Sequence Edits in a Nanobody Against an LTXXQ Motif Family Protein

Asp44 of the target is an acidic residue with an arginine on either side of it in the binding site, Arg41 and Arg47. A binder that reaches this patch must answer both signs of charge at once. The rest of the site is quieter: a helical stretch from Asn33 to Gln40, rich in small and polar residues, and a second segment from Asp99 to Asp103. The target is an LTXXQ motif family protein from Aquaspirillaceae, and the sequence used may be one domain of it.

Target sequence: MHGRMMGHMHAAMDPAKVDARLDKLKSALKLSNGQQAGWQRYADFVREQAKQHREQFDKMREQTPPTRAPERMERMSEHMQLRMKSMEAMKDETRRFYDTLTDTQKTAFDQAMPQPRHGKR

The binder was a nanobody of 118 residues, numbered sequentially along the chain, as was the target.

Starting binder sequence: QVQLQESGGGLVQAGGSLRLSCAASGTIFRNKDRGWYRQAPGKEREFVATITYDGRAFYADSVKGRFTISRDNAKNTVYLQMNSLKPEDTAVYYCAVQYYTEGGSVYWGQGTQVTVSS

In silico complex, binder last:
């Protein structure tokens, strides 16, 4: 049984939650027929990245945690490198799809994506 | 100019299979993604599958696991293997060339009828 904090992490990577976020985004974009293939490529990529992140998280949870500090740092460094590679791939696939959008659709995409902490206080 | 010729449509019982083909002629298709869309009577045309020039395939959720798209670049031909067909798959199937321009540009074929009887 996961706590509420762990539930939030798992919910973000949960397939049903990923699908719900994608459905909401698709509805907001109002894509033309000619944009549907690009959408499917993008959505499949997002689902695959979430699946890979869940699998890495589950694998890490099944392993005995390192008890010595240098080993914890090494394990953390390896995970960070995998996340950087994933972020670069996410950036590239997002740009590819984004460039097919009209200006109105780009605005909807920007509004639907989580942003760093800024804006309203 | 590019011409797309679909073939392989027809009547099939639910649970059956069909293989659609789309040969392209005329202008050279270099690095274009190819795909299939379909349109049922009274409904909007919807995406079915696309395959990149280097062979990666993407499918609409409604056909995943049942349909397989493939391409033979030497013959400039794309195939759609449709298994486990359902009456809901009844539609005119259009071969497509995907251009991925702003707003989405697609060059369509003439279409081939697929009818799945219950």
């Amino acid at each position: 049984m996961h706590g509420r904090m762990m539930g939030h992490m798992h919910a973000a990577m949960d397939p049903a939650k990923v699908d719900a976020r994608l459905d909401k985004l698709k509805s907001a974009l109002k894509l033309s027929n000619g944009q549907q293939a690009g959408w499917q490529r993008y959505a499949d990529f997002v689902r695959e990245q979430a699946k890979q992140h869940r699998e890495q998280f589950d694998k890490m949870r099944e392993q005995t945690p390192p008890t010595r500090a240098p080993e914890r740092m090494e394990r953390m460094s390896e995970h960070m490198q995998l996340r950087m590679k994933s972020m670069e791939a996410m950036k590239d696939e997002t740009r590819r799809f984004y460039d097919t959008l009209t200006d109105t659709q780009k605005t909807a995409f920007d509004q639907a994506m989580p942003q760093p902490r800024h804006g309203k206080r | 100019q590019v011409q797309l010729q679909e073939s392989g449509g027809g009547l099939v019982q639910a649970g059956g299979s069909l293989r659609l083909s789309c040969a392209a002629s005329g202008t050279i298709f270099r690095n274009k993604d190819r795909g299939w869309y379909r349109q049922a009577p009274g409904k909007e045309r919807e995406f079915v599958a696309t395959i990149t020039y280097d062979g990666r395939a993407f499918y609409a959720d409604s056909v995943k696991g049942r349909f397989t798209i493939s391409r033979d670049n030497a013959k400039n031909t794309v195939y759609l293997q449709m298994n486990s067909l359902k009456p809901e798959d009844t539609a005119v199937y259009y071969c497509a060339v995907q251009y991925y321009t702003e707003g989405g540009s697609v060059y369509w074929g003439q279409g081939t009828q697929v009818t799945v009887s219950s």

All structures and outcomes described here were computed by a prediction model; none has been tested by experiment.

In the starting model, binder framework residues Tyr37 and Phe47 met the helix at Asn33 and around Ala37, while Lys64 formed a salt bridge with target Asp44. The second loop (CDR2) lay over Ala37, Gln40, Arg41 and Asp44. The third loop (CDR3) ran between Gly34 and the Thr100 segment. Each mutant below was built on the working design, meaning the best one so far.

1. The first mutant carried Arg56Glu + Gln98Leu + Tyr99Glu + Val106Ile. The predicted grip of this variant on the target neither tightened nor loosened, and the working design was kept. Arg56, in CDR2, had sat near target Arg41, a like-charge pairing; Glu56 made no steady contact. In CDR3, Gln98 had hydrogen-bonded to the backbone of Gly34 and packed on Ala37, whereas Leu98 only grazed Ala37. Residue 99 touched nothing steadily before or after. Ile106 covered Asn33 as well as Gly34, which Val106 had already met. The larger nonpolar side chain at 106 may have offset the lost hydrogen bond at 98.

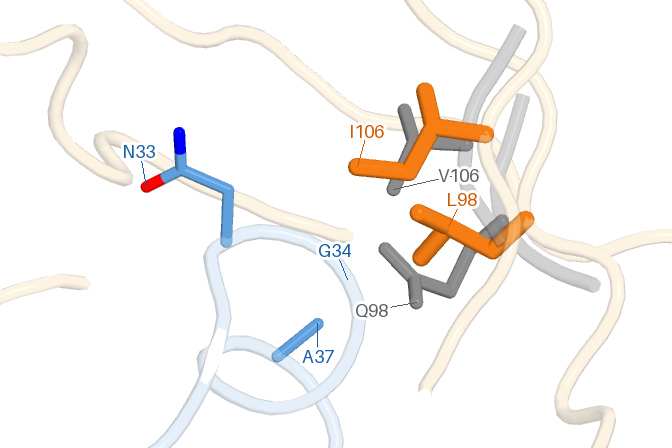
Close-up of Val106Ile and Gln98Leu near target residues Asn33, Gly34 and Ala37, with old side chains gray, new ones orange and the target's residues blue. Dashes in these pictures mark polar contacts in a single prediction; the text counts only contacts that most of the models share.

2. The next mutant combined Thr50Trp + Arg56Gln + Glu102Tyr + Gly103Thr. Predicted binding verdict for these edits in the binder: much worsened. The working design stayed as it was. Thr50 had packed on target Ala37, and Glu102 had packed on Thr102 while lying near the like-charged Asp103. Gly103 had made backbone hydrogen bonds to Ser32 and Thr100. The model could not place the mutant reliably, so its new contacts cannot be read. Tryptophan is far larger than threonine and may not have fitted over Ala37, but the four edits cannot be separated.

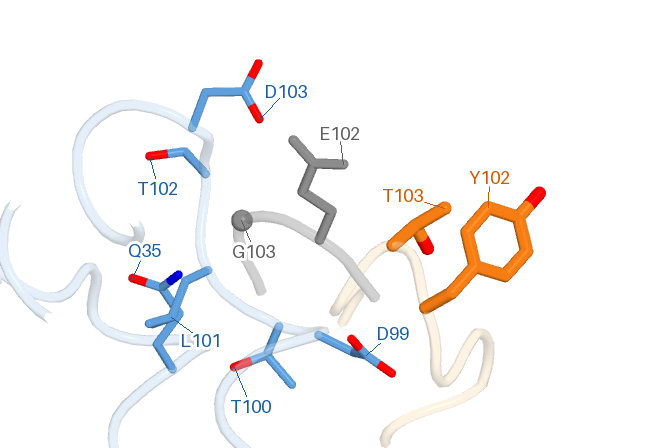
Close-up of Glu102Tyr and Gly103Thr, laid onto the earlier design's pose, near target residues Gln35, Asp99, Thr100, Leu101, Thr102 and Asp103.

3. This mutant had one edit, Glu102Pro in CDR3. For this variant, predicted affinity for the target relative to the working design rose, and the edit was carried forward. Glu102 had packed on target Thr102 with its negative charge close to that of Asp103. Pro102 made only light contact, spread over Asp99, Thr100, Leu101 and Thr102. The gain probably came from removing a negative charge from a stretch of target that holds two aspartates.

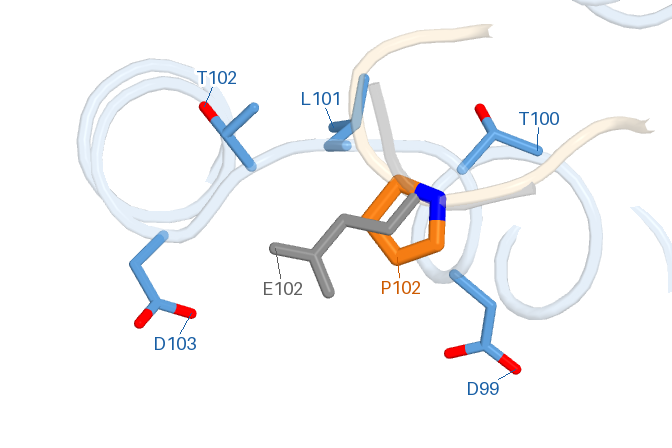
Close-up of Glu102Pro near target residues Asp99, Thr100, Leu101, Thr102 and Asp103.

4. Three CDR3 edits were joined here: Tyr100Gln + Thr101His + Gly103Ala. Following them, the binder was predicted to bind the target far more weakly, and the working design was retained. In that design Tyr100 packed on target Thr100, Thr101 brushed the same residue, and Gly103 held its backbone hydrogen bonds to Ser32 and Thr100. No trustworthy placement emerged for the mutant. Even the small side chain of alanine may have been too much where glycine lay against the target, though the other two edits could equally be responsible.

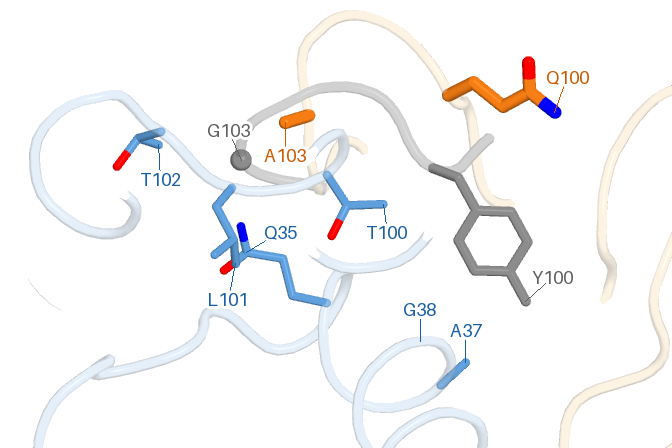
Close-up of Gly103Ala and Tyr100Gln near target residues Gln35, Ala37, Gly38, Thr100, Leu101 and Thr102.

5. The edits in this mutant were Arg56Tyr + Tyr100Leu + Pro102Val + Val106Thr. Its predicted grip on the target loosened greatly, and none of the edits was kept. Before them, Arg56 lay near target Arg41, Tyr100 packed on Thr100, Pro102 lightly touched the Asp99 to Thr102 stretch, and Val106 packed on Gly34. Afterward the model gave no dependable view of the interface. Leu100 is nonpolar but lacks tyrosine's aromatic ring, a possible reason for the loss, which the group of four leaves unproven.

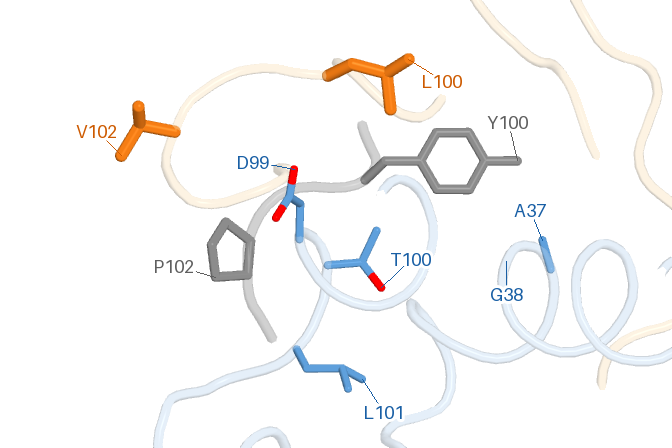
Close-up of Tyr100Leu and Pro102Val, laid onto the earlier design's pose, near target residues Ala37, Gly38, Asp99, Thr100 and Leu101.

6. Here the edits were Phe58Trp + Thr101Asn + Gly103Leu + Val106Tyr. Predicted binding verdict for the four in the binder: much worsened. The working design was unchanged. Phe58, in CDR2, had packed on target Arg41; Thr101 had only brushed Thr100; Gly103 had supplied its backbone hydrogen bonds, and Val106 had packed on Gly34. What replaced these contacts is unknown, because the predicted pose was unreliable. Three of the edits brought in a bulkier side chain, and crowding is a reasonable suspicion.

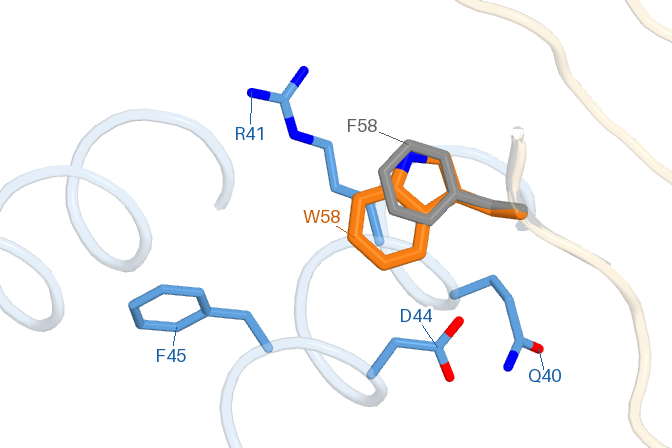
Close-up of Phe58Trp, laid onto the earlier design's pose, near target residues Gln40, Arg41, Asp44 and Phe45.

7. This mutant carried Phe58Tyr + Tyr59Gly + Gly104Thr. For this variant, predicted affinity for the target relative to the working design fell sharply, and the edits were dropped. Phe58 had packed on target Arg41, and the backbone of neighboring Tyr59 had hydrogen-bonded to Gln40. Gly104, in CDR3, had lightly touched Ser32, Gly34, Gln35 and Thr100. The mutant's own contacts could not be established. Glycine is more flexible than tyrosine, so Tyr59Gly may have unsettled the backbone at that point, but the result belongs to all three edits together.

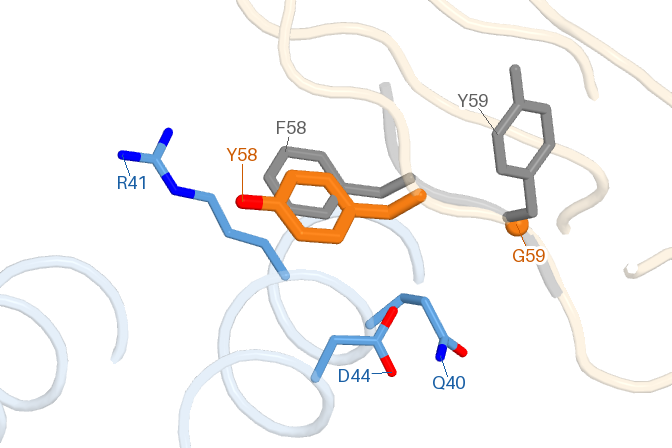
Close-up of Phe58Tyr and Tyr59Gly near target residues Gln40, Arg41 and Asp44.

8. A single edit followed, Gly104His. With it, the binder was predicted to bind the target far more weakly, and the working design stood. Gly104 made only light contacts, but they reached four target residues: Ser32, Gly34, Gln35 and Thr100. With histidine there, the model lost confidence in how the two proteins met. As this was the only change, the loss can be assigned to it. The likely reason is size, since a glycine lying this close to several target residues leaves little space for a ring.

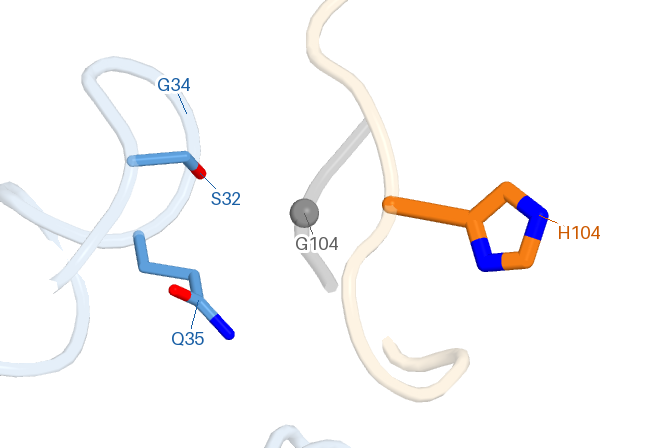
Close-up of Gly104His near target residues Ser32, Gly34 and Gln35.

9. This mutant joined Thr52Arg + Phe58Glu + Gly103Lys. The predicted grip of the variant on the target loosened greatly, and the working design was kept. Thr52 had grazed target Arg41, Phe58 had packed on that same arginine, and Gly103 had made its backbone hydrogen bonds to Ser32 and Thr100. No contacts could be assigned to the new residues with confidence. Arg52 would have put a positive charge beside Arg41, which may have hurt, though either of the other edits might have been enough.

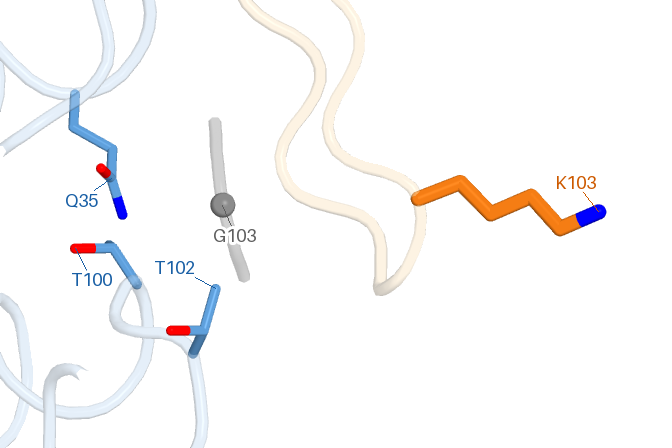
Close-up of Gly103Lys, laid onto the earlier design's pose, near target residues Gln35, Thr100 and Thr102.

10. Only Arg56Thr was tested here. Predicted binding verdict for this edit in the binder: worsened. Arg56 was therefore kept. It had sat close to target Arg41, and Thr56 made no steady contact. Removing one of two neighboring positive charges would ordinarily be expected to help, so the contacts do not explain this result.

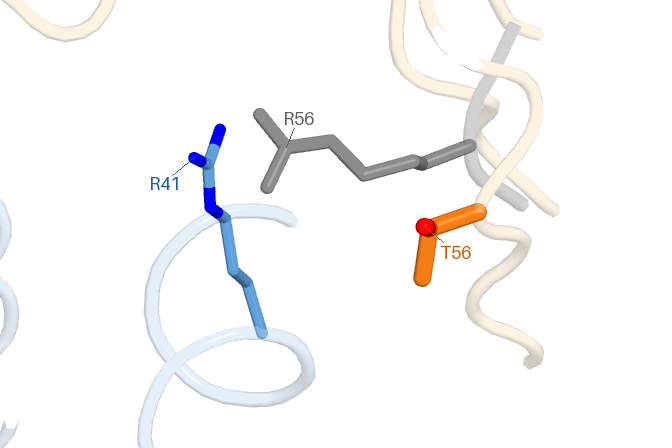
Close-up of Arg56Thr near target residue Arg41.

11. The edits were Phe58Tyr + Gln98Ile + Tyr100His. For this variant, predicted affinity for the target relative to the working design rose, and all three were carried forward. Phe58 had packed on target Arg41 alone; Tyr58 packed on Gln40, Arg41 and Asp44. Gln98 gave up its hydrogen bond to the backbone of Gly34, and Ile98 lightly touched Gly34 and Ala37. His100 replaced Tyr100's packing on Thr100 with light contact to Ala37, Gly38 and Thr100. Tyrosine keeps the aromatic ring and adds a polar group, which may suit the polar and charged surface around Arg41. The share owed to each edit is unknown.

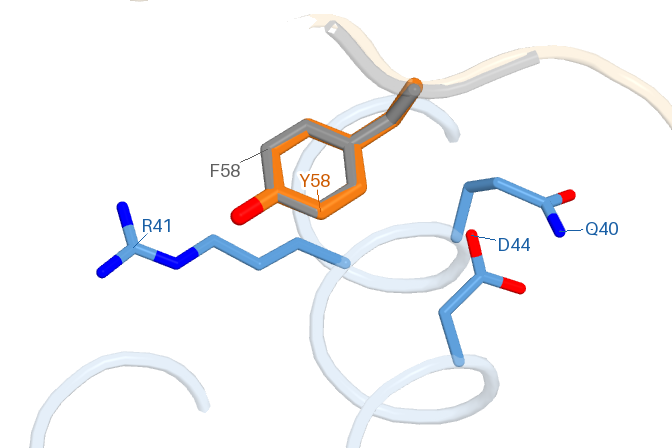
Close-up of Phe58Tyr near target residues Gln40, Arg41 and Asp44.

12. Three adjacent or nearly adjacent CDR3 edits came next: Thr101Arg + Gly103Asp + Gly104Leu. Following them, the binder was predicted to bind the target far more weakly, and the working design was unaltered. Thr101 had brushed target Thr100. Gly103 had contributed backbone hydrogen bonds to Ser32 and Thr100, and Gly104 had lain lightly against Ser32, Gly34, Gln35 and Thr100. The mutant interface could not be resolved. Replacing both glycines with larger residues probably crowded the loop against the target.

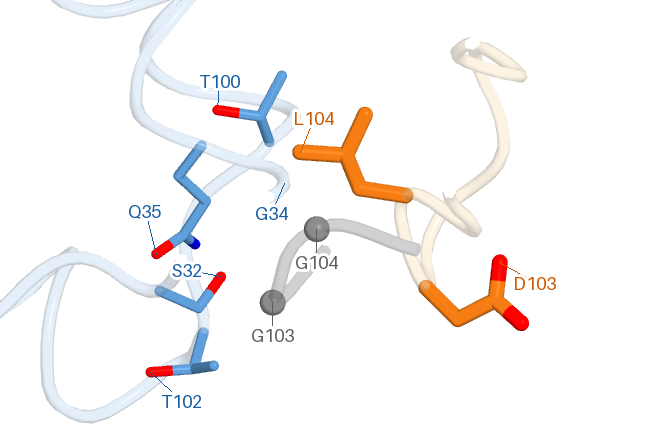
Close-up of Gly104Leu and Gly103Asp near target residues Ser32, Gly34, Gln35, Thr100 and Thr102.

13. This mutant held Tyr59Ala + Thr101Ser + Pro102Gly + Gly103Phe. Its predicted grip on the target loosened, and the edits were set aside. Here the interface could be read. Ala59 kept the backbone hydrogen bond to target Gln40, as expected of a bond that does not use the side chain. Ser101 and Gly102 lost the light contacts of their predecessors. Phe103 packed on Leu101 and Thr102, but the backbone hydrogen bonds of Gly103 were gone, as was Val106's packing on Gly34. Binder Asp61 gained a hydrogen bond to Gln40 and a salt bridge with Arg47, while nearing the like-charged Asp44. Those gains apparently did not repay the losses in CDR3.

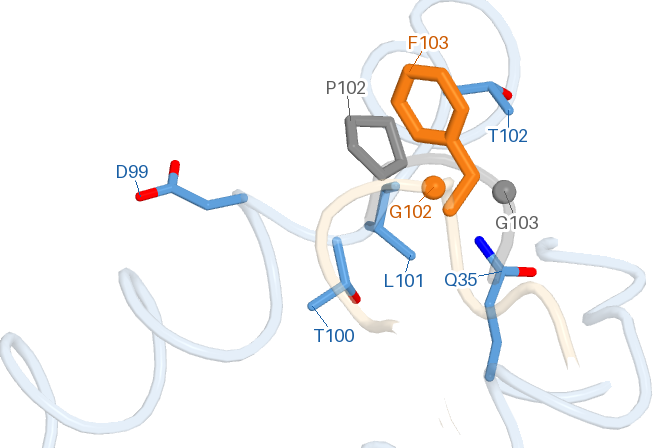
Close-up of Gly103Phe and Pro102Gly near target residues Gln35, Asp99, Thr100, Leu101 and Thr102.

14. The edits here were Tyr59Thr + Pro102Gln + Gly103Leu + Val106Asn. Predicted binding verdict for the set in the binder: much worsened. The working design remained in place. It had Tyr59's backbone bonded to target Gln40, Pro102 resting lightly on the Asp99 to Thr102 stretch, Gly103's backbone bonded to Ser32 and Thr100, and Val106 packed on Gly34. The model settled on no credible arrangement for the mutant. Asn106 put a polar side chain where a nonpolar one had packed, which may have contributed alongside the other three.

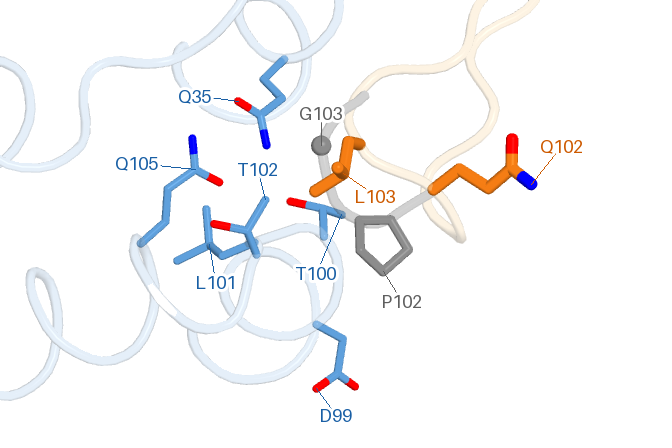
Close-up of Gly103Leu and Pro102Gln near target residues Gln35, Asp99, Thr100, Leu101, Thr102 and Gln105.

15. This mutant carried Lys32Tyr + Asp54Ser + Arg56Thr + His100Tyr. For this variant, predicted affinity for the target relative to the working design fell, and the edits were not kept. Residues 32 and 54 had no steady target contact before or after, and Thr56 lost Arg56's proximity to target Arg41. Tyr100 again packed on Thr100, in place of His100's lighter touch on Ala37, Gly38 and Thr100. Tyr58 gained a hydrogen bond to Arg41 but no longer packed on Gln40 or Asp44, and Asp61 came near the like-charged Asp44. That narrower packing by Tyr58 may account for part of the loss.

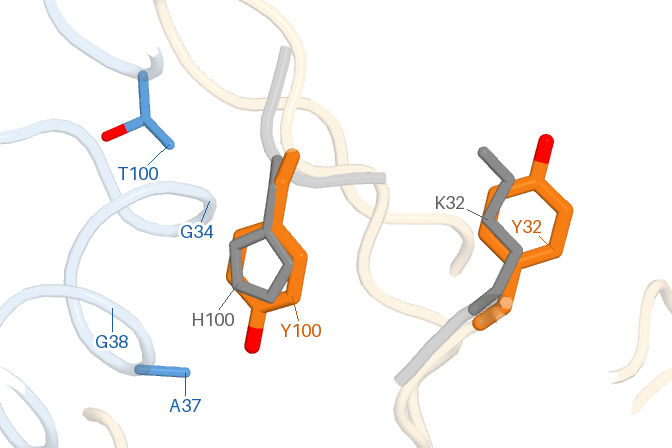
Close-up of His100Tyr and Lys32Tyr near target residues Gly34, Ala37, Gly38 and Thr100.

16. The edits were Ile28Ala + Tyr53Val + Arg56Ser + Thr101Ile. Following them, the binder was predicted to bind the target more strongly, and all four were carried forward. Residues 28 and 53 made no steady target contact in either version. Ser56 removed the like charge near target Arg41 without making a steady contact of its own, and Ile101 touched Thr100 as lightly as Thr101 had. Val106 stopped packing on Gly34. The contacts do not explain the gain.

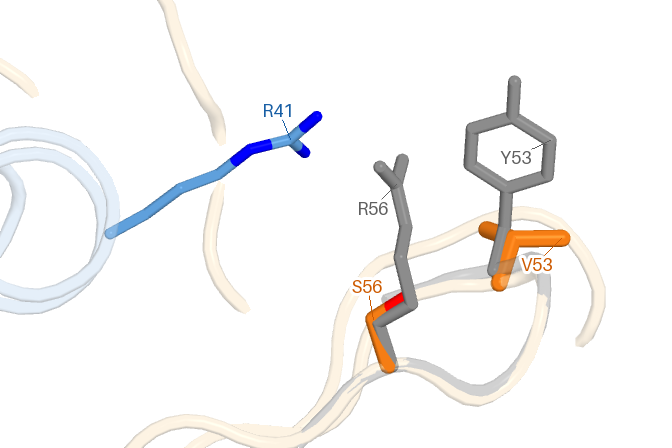
Close-up of Arg56Ser and Tyr53Val near target residue Arg41.

This last mutant was the best design overall, predicted to be far better than the starting binder, with a confidently modeled interface.

Final binder sequence: QVQLQESGGGLVQAGGSLRLSCAASGTAFRNKDRGWYRQAPGKEREFVATITVDGSAYYADSVKGRFTISRDNAKNTVYLQMNSLKPEDTAVYYCAVIYHIPGGSVYWGQGTQVTVSS

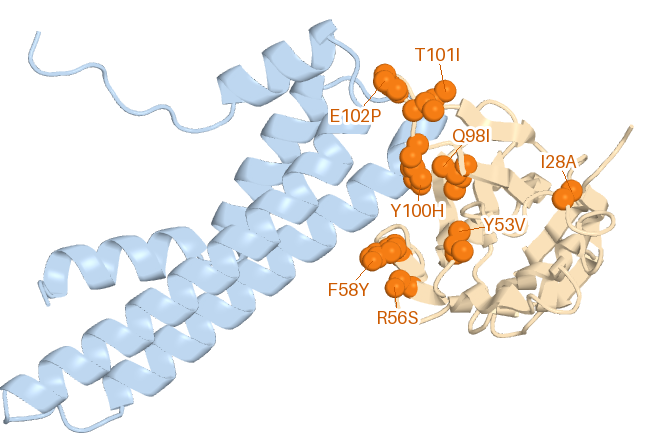
The whole final complex, with the target pale blue, the binder pale orange and the side chains that differ from the start shown as orange spheres.

Taken together, the predictions favor a binder that meets this target with small residues in CDR3 and matched charge at the helix. Gly103 carried paired backbone hydrogen bonds to target Ser32 and Thr100, and every mutant that replaced it was predicted to be worse, although always alongside other edits. Gly104 is the firmer lesson, because histidine alone there brought a large predicted loss. Both positions are best left as glycine.

At 102, proline in place of glutamate helped on its own, so a negative charge facing Asp99 and Asp103 is best avoided. At 98, a nonpolar side chain over Ala37 was tolerated, and isoleucine was part of a winning group. At 58, tyrosine suited the patch of Gln40, Arg41 and Asp44 in one group but also appeared in a losing one; tryptophan and glutamate appeared only in losing groups. Position 100 accepted histidine in a winning group, while glutamine and leucine came only with large losses.

Position 56 remains unsettled: threonine alone was worse, yet serine arrived with a gain. Tyr37, Phe47, Asp61 and Lys64 were never edited. In the final model they meet Asn33, the Ala37 surface, Arg47 and Asp44 respectively, which argues for keeping an aromatic residue at 37 and 47, an acid at 61 and a base at 64.